The target was an NAD(P)-binding domain-containing protein from Penicillium, with the sequence: MASLSSPLRVVLCGRTTAIGKPVAEALLPDYEVIHFIQTNEAVLAELPHLLAGRDPQAANANDVGSHDYSHPARAVIFGRGYELEDIEKFRKAAAGSAADPVAWIVGDPAKKIDMSGPPPGPGYARVAADLARTKLEEWKASGAEKDEVYMY

The starting design was an 83-residue minibinder: GLYVDEDKMTDQEIFDELQKYLKAEKDPKKIIKGFKKLIEKSPRLQEIVYEVFDVAGPKHEPVLLELDKFSAEVDAKRAAAAQ

This is the structural model for those sequences.
């Protein structure tokens, strides 16, 4: 039985720090976002290193995440701003980089964002973080023994 | 042009209008200019702008990064004014 670290280290791929920062905060303490990537080019360049347990090999473009690269990322979370076709290219490009299975948590681009809730509620970032957390928990409960793609 | 009436539109209606605009407008300078005005206008519109861009495809990366930098400036100005 494979043992998972606590916190589990994850990479977050989104588009804006205005959403990425509160998502990263909402995932704590169980999931530590070590790095926040904002562009397709940066995902291709940086993700293989982060999965291998290395630093991203580039200057940090933002201040989101712990920037603690002492442990490899075990999951990658993509916001709905990434296309499924591109995410598959990212998975293929990173194939073989991780020593252990990796969860790929992907937003379903067909789902419409529901913005009918009141502004004082938990907000979009909290909802997004909770959805991603649910899928990460499913992967952990499955034993975390294989690379898997979960859509939220 | 980009039209938003905060007093008469729900968040969903605003989101849908911004998404429609972002899909139709091809000039990144016009997109940046219009969305900066919304970000400056209110925190409510700023949040909706970011939610629209969170689902935007990769073709909007340069616009998104410019708006993210601008929003940090706006946030700082609002914080200074509150204090």
């Amino acid at each position: 039985m494979a043992s998972l670290s606590s916190p589990l280290r994850v990479v977050l791929c989104g588009r804006t720090t205005a959403i990425g920062k509160p998502v990263a905060e909402a995932l704590l303490p169980d999931y530590e976002v070590i790095h926040f990537i904002q562009t397709n080019e940066a995902v291709l360049a940086e993700l293989p290193h982060l999965l291998a347990g290395r630093d991203p090999q580039a200057a940090n473009a933002n201040d989101v995440g712990s920037h603690d690269y002492s442990h490899p990322a075990r999951a990658v979370i993509f916001g709905r701003g990434y296309e499924l076709e591109d995410i598959e290219k990212f998975r293929k490009a990173a194939a073989g980089s991780a020593a252990d299975p990796v969860a790929w948590i992907v937003g379903d681009p067909a789902k419409k964002i529901d913005m009918s809730g009141p502004p004082p509620g938990p907000g979009y970032a909290r909802v997004a973080a909770d959805l991603a957390r649910t899928k990460l928990e499913e992967w952990k409960a499955s034993g975390a023994e294989k690379d898997e793609v979960y859509m939220y | 042009g980009l039209y938003v009436d905060e007093d008469k539109m729900t968040d969903q209606e605003i989101f849908d209008e911004l998404q429609k605009y972002l899909k139709a407008e091809k000039d990144p300078k016009k997109i940046i200019k219009g969305f900066k005005k919304l970000i400056e206008k209110s925190p409510r519109l700023q949040e909706i702008v970011y939610e629209v861009f969170d689902v935007a495809g990769p073709k909007h990366e340069p616009v998104l990064l410019e708006l993210d930098k601008f929003s940090a400036e706006v946030d700082a100005k609002r914080a200074a004014a509150a204090q």

The site on the target comprised the helical residues T17, A18, I19, N40, D86 and Y124 and the loop residues R15, T16, Q38, T39, R80, G81, E83 and I113 to S116. All structures and effects reported here came from computational prediction, not measurement. Each step made one mutation in the reference, meaning the best binder up to that point. The starting design, which had no reliable placement on the target, was the first reference.

In step 1, F15I in binder helix 1 left predicted binding essentially unchanged. An aromatic ring gave way to a smaller, branched hydrophobic side chain. Neither design could be placed with confidence, so there were no contacts to compare, and F15 was retained.

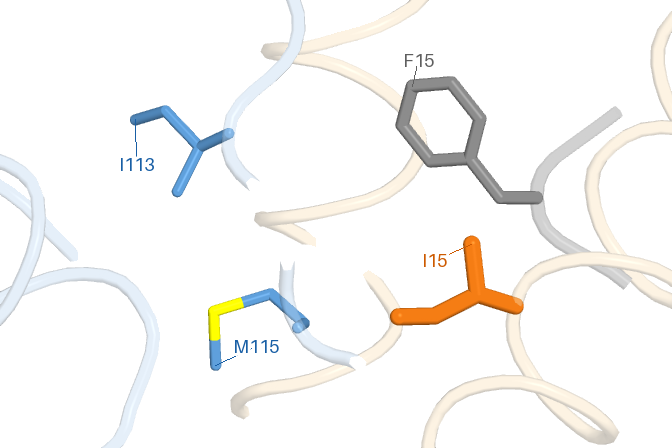
Binder mutation F15I, with the old side chain in gray, the new one in orange and target residues I113 and M115 in blue. Only one of the repeated predictions is pictured each time, with dashes for its possible hydrogen bonds; the text counts only contacts that most of the models share.

Step 2, D54Y in helix 3, had a negative predicted effect. It replaced a short acidic side chain with a bulky aromatic one. The binding mode was uncertain both before and after, so contacts could not explain the decline, and D54 stayed.

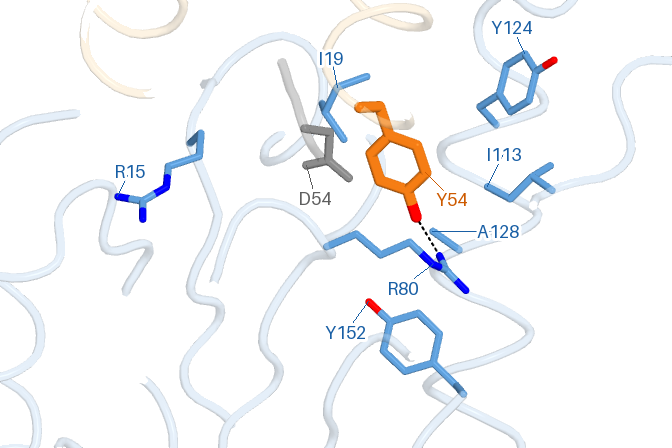
D54Y with target residues including R15, I19, R80, I113 and Y124.

In step 3, E51I in helix 3 increased predicted affinity. The binder now took up a defined position, with I51 against target M115 and Y124. A carboxylate is costly to bury beside a methionine and an aromatic ring, so isoleucine probably suited this surface better. The variant became the reference.

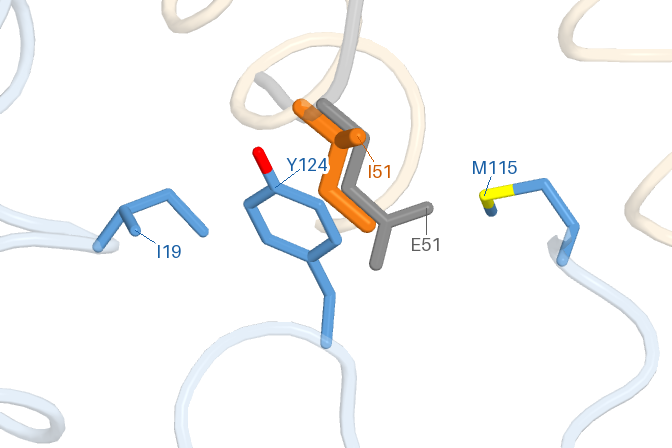
E51I with target residues I19, M115 and Y124.

Step 4 introduced A56L in the loop after helix 3 and gave a poorer predicted binder. A56 had only grazed target R15 and G81, and with leucine the placement became uncertain. The loop may have lacked room for a larger side chain, and alanine was kept.

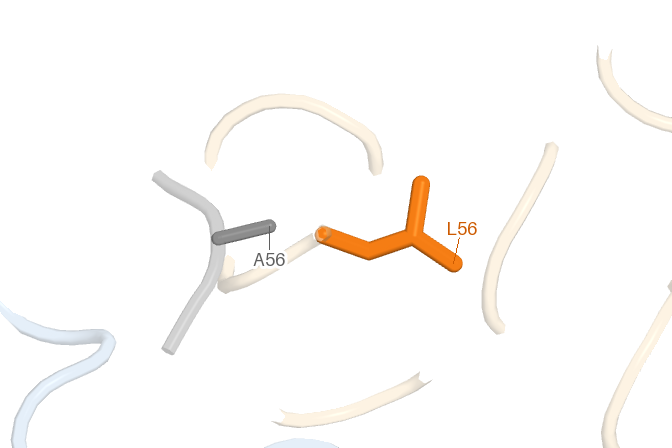
A56L, with the variant laid onto the reference pose and no target residue close enough to be drawn.

In step 5, F53Y in helix 3 sharply reduced predicted binding. F53 had made only marginal contact with target R15 and T16, yet one added hydroxyl left the binder without a dependable pose. Such light contacts did not account for so large an effect. The mutation was dropped.

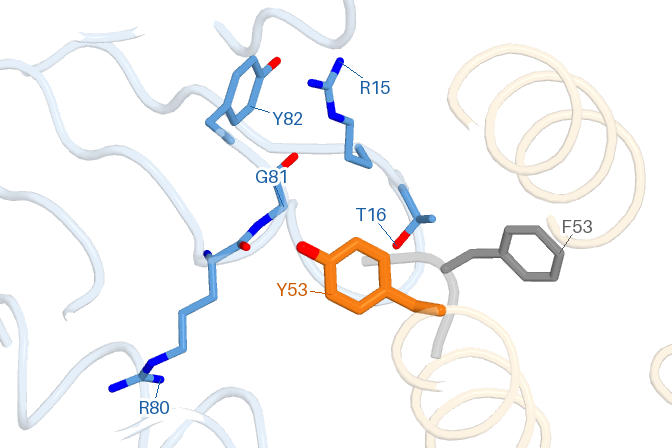
F53Y with target residues R15, T16, R80, G81 and Y82.

Step 6 repeated D54Y, now alongside I51, and the predicted effect was strongly negative. In the reference, D54 lay against target I19 and formed a main-chain hydrogen bond with the backbone of target G81. The variant had no well-defined position and was discarded. So close an approach to the target probably left little space for a ring.

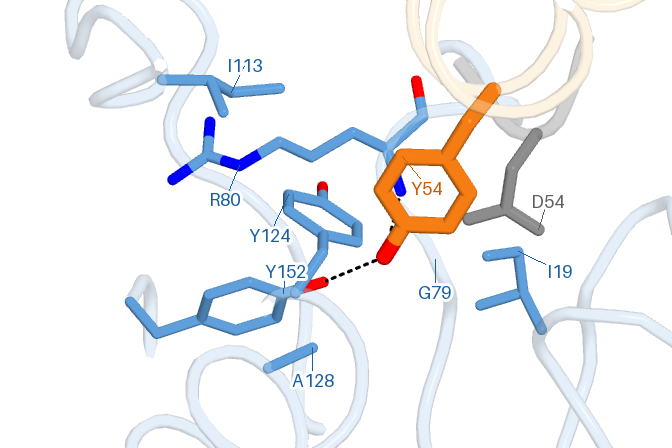
D54Y with target residues including I19, G79, R80, I113 and Y124.

With F15R in step 7, predicted affinity decreased steeply. Binder F15 had rested on target I113 and M115, whereas the arginine variant could not be placed reliably. A charged guanidinium group was presumably a poor substitute for a phenyl ring on this hydrophobic patch, and the reference stood.

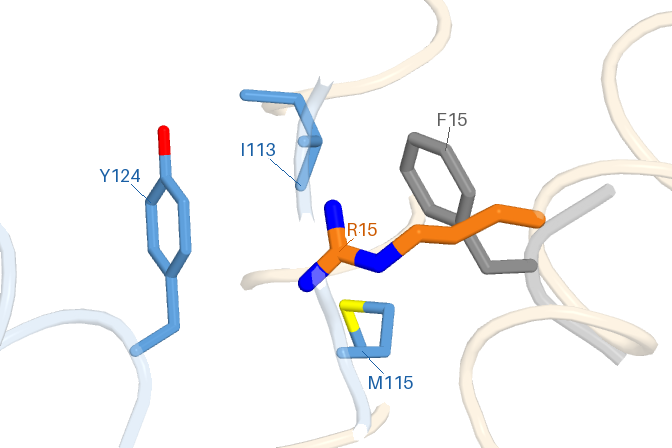
F15R laid onto the reference pose, with target residues I113, M115 and Y124.

Step 8, F53W, produced a much poorer predicted binder. As with tyrosine, a pose in which F53 brushed target R15 and T16 gave way to an uncertain one. Both replacements were larger than phenylalanine and added a polar group, so they may have disturbed the packing of the binder itself, although the contacts did not establish this. F53 remained.

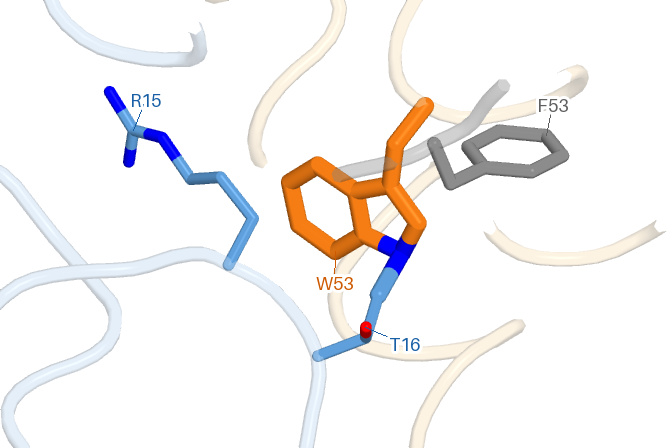
F53W with target residues R15 and T16.

In step 9, F15E reduced predicted binding. E15 formed a salt bridge with target K112 but gave up the packing on I113 and M115. Elsewhere, binder Q12 lost its packing on target M115 and its hydrogen bond to that residue's backbone, binder V55 lost contact with target R80, and binder Y50 gained contact with target T16. The salt bridge may explain why glutamate cost less than arginine, but it apparently could not replace the hydrophobic contact. F15 was kept.

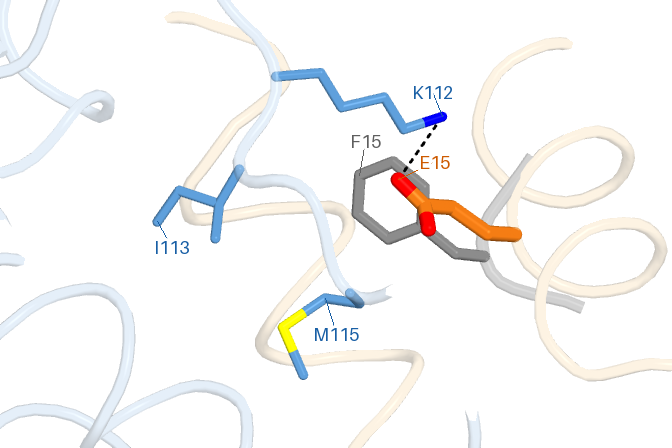
F15E with target residues K112, I113 and M115.

Step 10 made D68A in helix 4, and predicted affinity decreased. D68 had hydrogen-bonded to target T17 and Q38 while also lying against T17. Alanine has no side-chain group able to make those bonds, a likely reason that the variant lacked a clear pose. It was not carried forward.

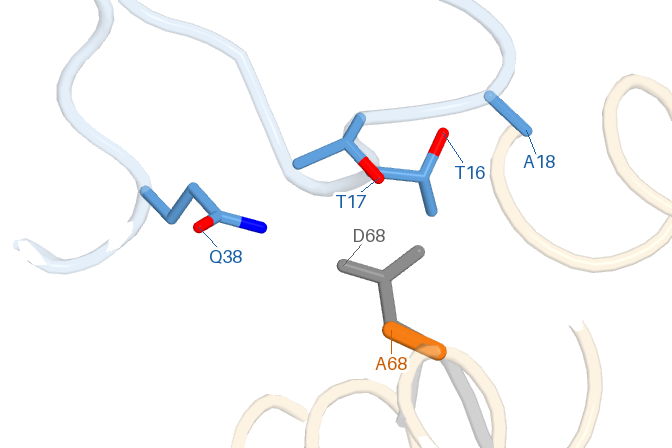
D68A laid onto the reference pose, with target residues T16, T17, A18 and Q38.

In step 11, E61L in helix 4 had a large negative predicted effect. E61 had formed a salt bridge with target R15, packed against T39 and hydrogen-bonded to the backbone of N40. Leucine could supply neither polar interaction, which plausibly explained why the placement became unreliable. The reference kept E61.

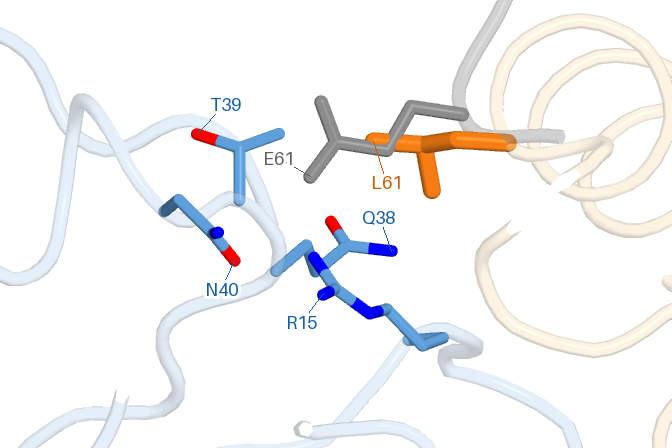
E61L with target residues R15, Q38, T39 and N40.

Step 12, D54M, greatly reduced predicted binding. The arrangement in which D54 met target I19 and G81 was no longer predicted with confidence. Methionine is flexible, so the rigidity of a ring was probably not the only problem at this position; extra length or loss of the carboxylate could also have mattered. The mutation was rejected.

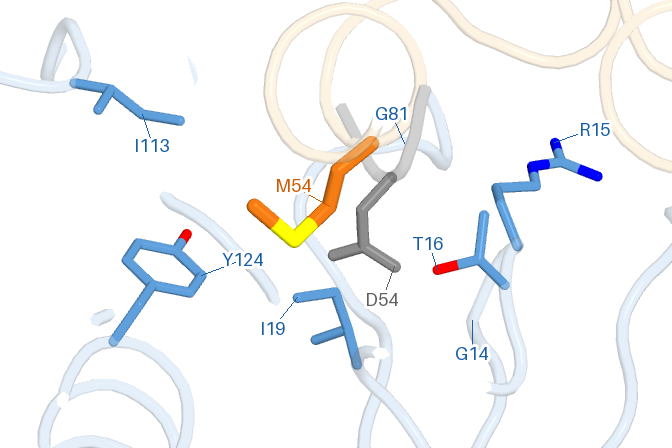
D54M with target residues including R15, T16, I19 and G81.

In step 13, V55T in helix 3 improved predicted binding. T55 sat against target R80 and I113, just as valine had, and binder E61 gained packing against target R15. Threonine keeps the branched shape of valine while exchanging a methyl for a hydroxyl, which may have suited a position between a charged and a hydrophobic neighbour, though no new hydrogen bond appeared. The design carrying I51 and T55 became the reference.

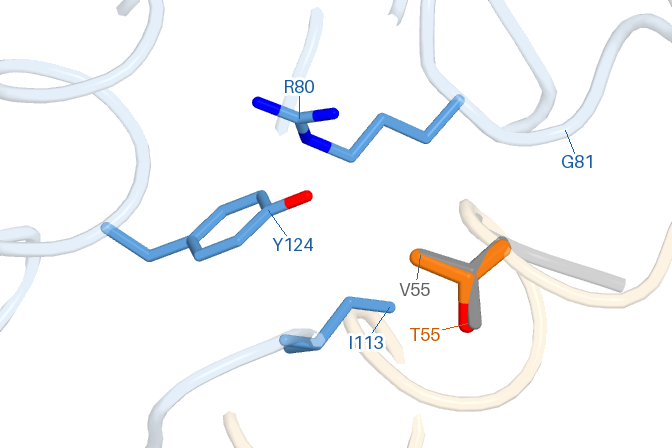
V55T with target residues R80, G81, I113 and Y124.

With D54L in step 14, the design was a far poorer predicted binder. The contacts of D54 with target I19 and G81 gave way to an unresolved binding mode. Leucine branches at the same carbon as aspartate but is bulkier and nonpolar, which suggested that a roughly similar shape was not enough. D54 was retained.

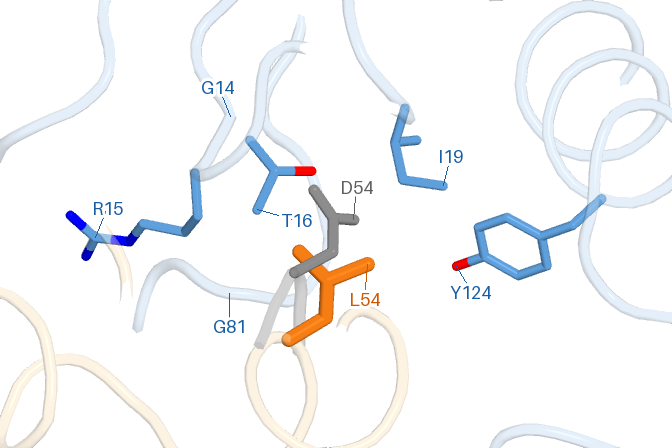
D54L with target residues G14, R15, T16, I19, G81 and Y124.

Step 15, D54E, decreased predicted affinity. E54 preserved the main-chain hydrogen bond with target G81 but leaned on Y124 instead of I19. Binder L65 gained contact with target T39, while binder I48 and E61 lost their packing on target M115 and R15, respectively. The loss was milder than with leucine or methionine, suggesting that both the charge and the short reach of aspartate mattered. The reference did not change.

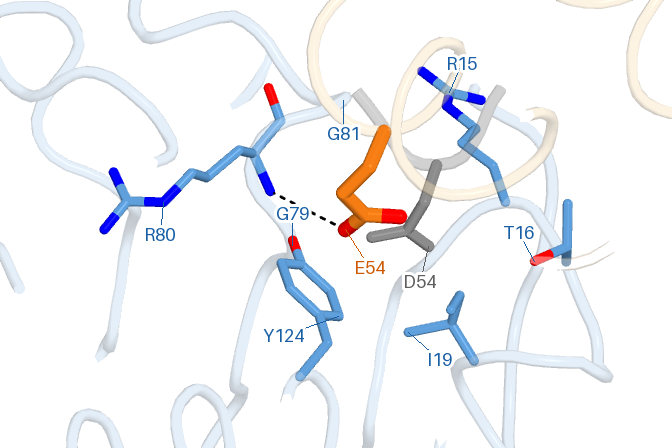
D54E with target residues including R15, T16, I19, G81 and Y124.

In step 16, Y50M in helix 3 had a strongly positive predicted effect. Y50 had covered target A18 and I19, whereas M50 lay against T16 and A18. Binder D68 gained a hydrogen bond to the backbone of target A18, and binder L64 lost contact with target T16. The slimmer, more flexible methionine may have fitted the start of this target helix better and let D68 approach it. The variant was adopted as the reference.

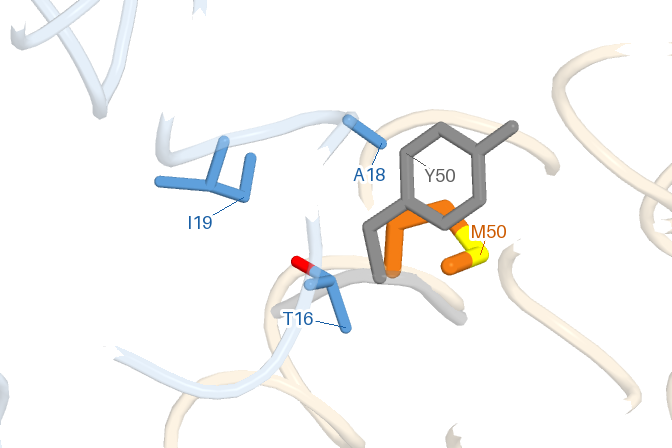
Y50M with target residues T16, A18 and I19.

Step 17 introduced E61D, and predicted binding was greatly reduced. D61 kept the salt bridge with target R15 and the contact with T39, but no longer packed against R15 or hydrogen-bonded to the N40 backbone. Binder P58 also lost contact with target E83. Charge alone thus seemed insufficient without the additional methylene of glutamate, and E61 stayed.

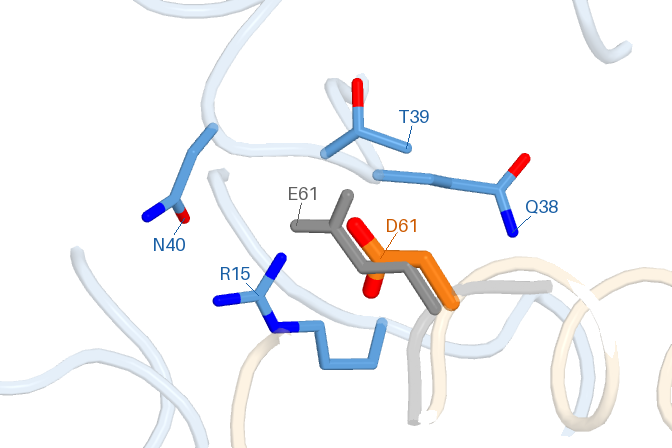
E61D with target residues R15, Q38, T39 and N40.

In step 18, E47R in helix 3 made no appreciable difference to predicted binding. E47 had only skimmed target Y124, and R47 rested against target G121. Tolerance of a charge reversal was consistent with an exposed position at the rim of the interface. The mutation was not retained.

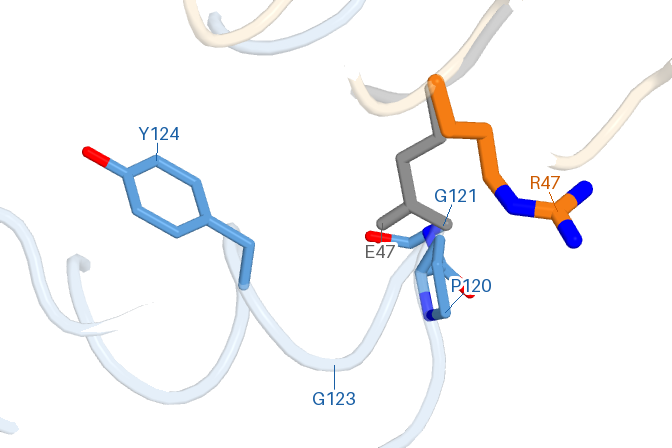
E47R with target residues P120, G121, G123 and Y124.

The best design overall came from step 16 and combined Y50M, E51I and V55T: GLYVDEDKMTDQEIFDELQKYLKAEKDPKKIIKGFKKLIEKSPRLQEIVMIVFDTAGPKHEPVLLELDKFSAEVDAKRAAAAQ

It was a far better predicted binder than the starting design, and its interface was modelled with confidence. Helix 1 met the target loop bearing I113 and M115, helix 4 lay along target R15 to A18 and Q38 to N40, and helix 3 bridged the two regions. In this complex, binder D54 packed against target I19 and hydrogen-bonded to the backbone of R15 and T16 and to the T16 side chain, a likely reason why every replacement tried there fared worse.

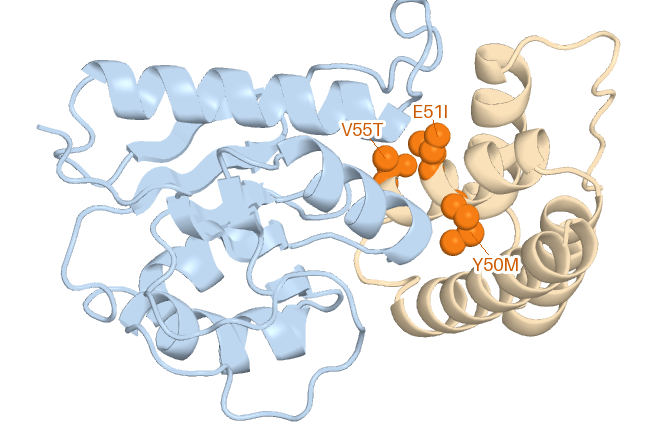
The whole final complex, with the target in pale blue, the binder in pale orange and the side chains that differ from the start as orange spheres.

Taken together, the predictions favored hydrophobic side chains over target I19, I113, M115 and Y124, supplied by binder F15, I48 and I51, with binder Q12 hydrogen-bonding to the adjacent target backbone. They preferred methionine to tyrosine at binder position 50, against target T16 and A18, and threonine to valine at position 55, beside target I113. The polar part of the site called for three acidic binder residues: a short aspartate at 54 for target R15 and T16, a longer glutamate at 61 to reach both target R15 and the N40 backbone, and an aspartate at 68 for target T17, A18 and Q38. Binder position 47 accepted either charge. The changes to avoid in the binder, according to the predictions, were charged residues at 15, glutamate at 51, enlargement of F53 or A56, removal of any of the three carboxylates, and a change in the length of the acid at 54 or 61.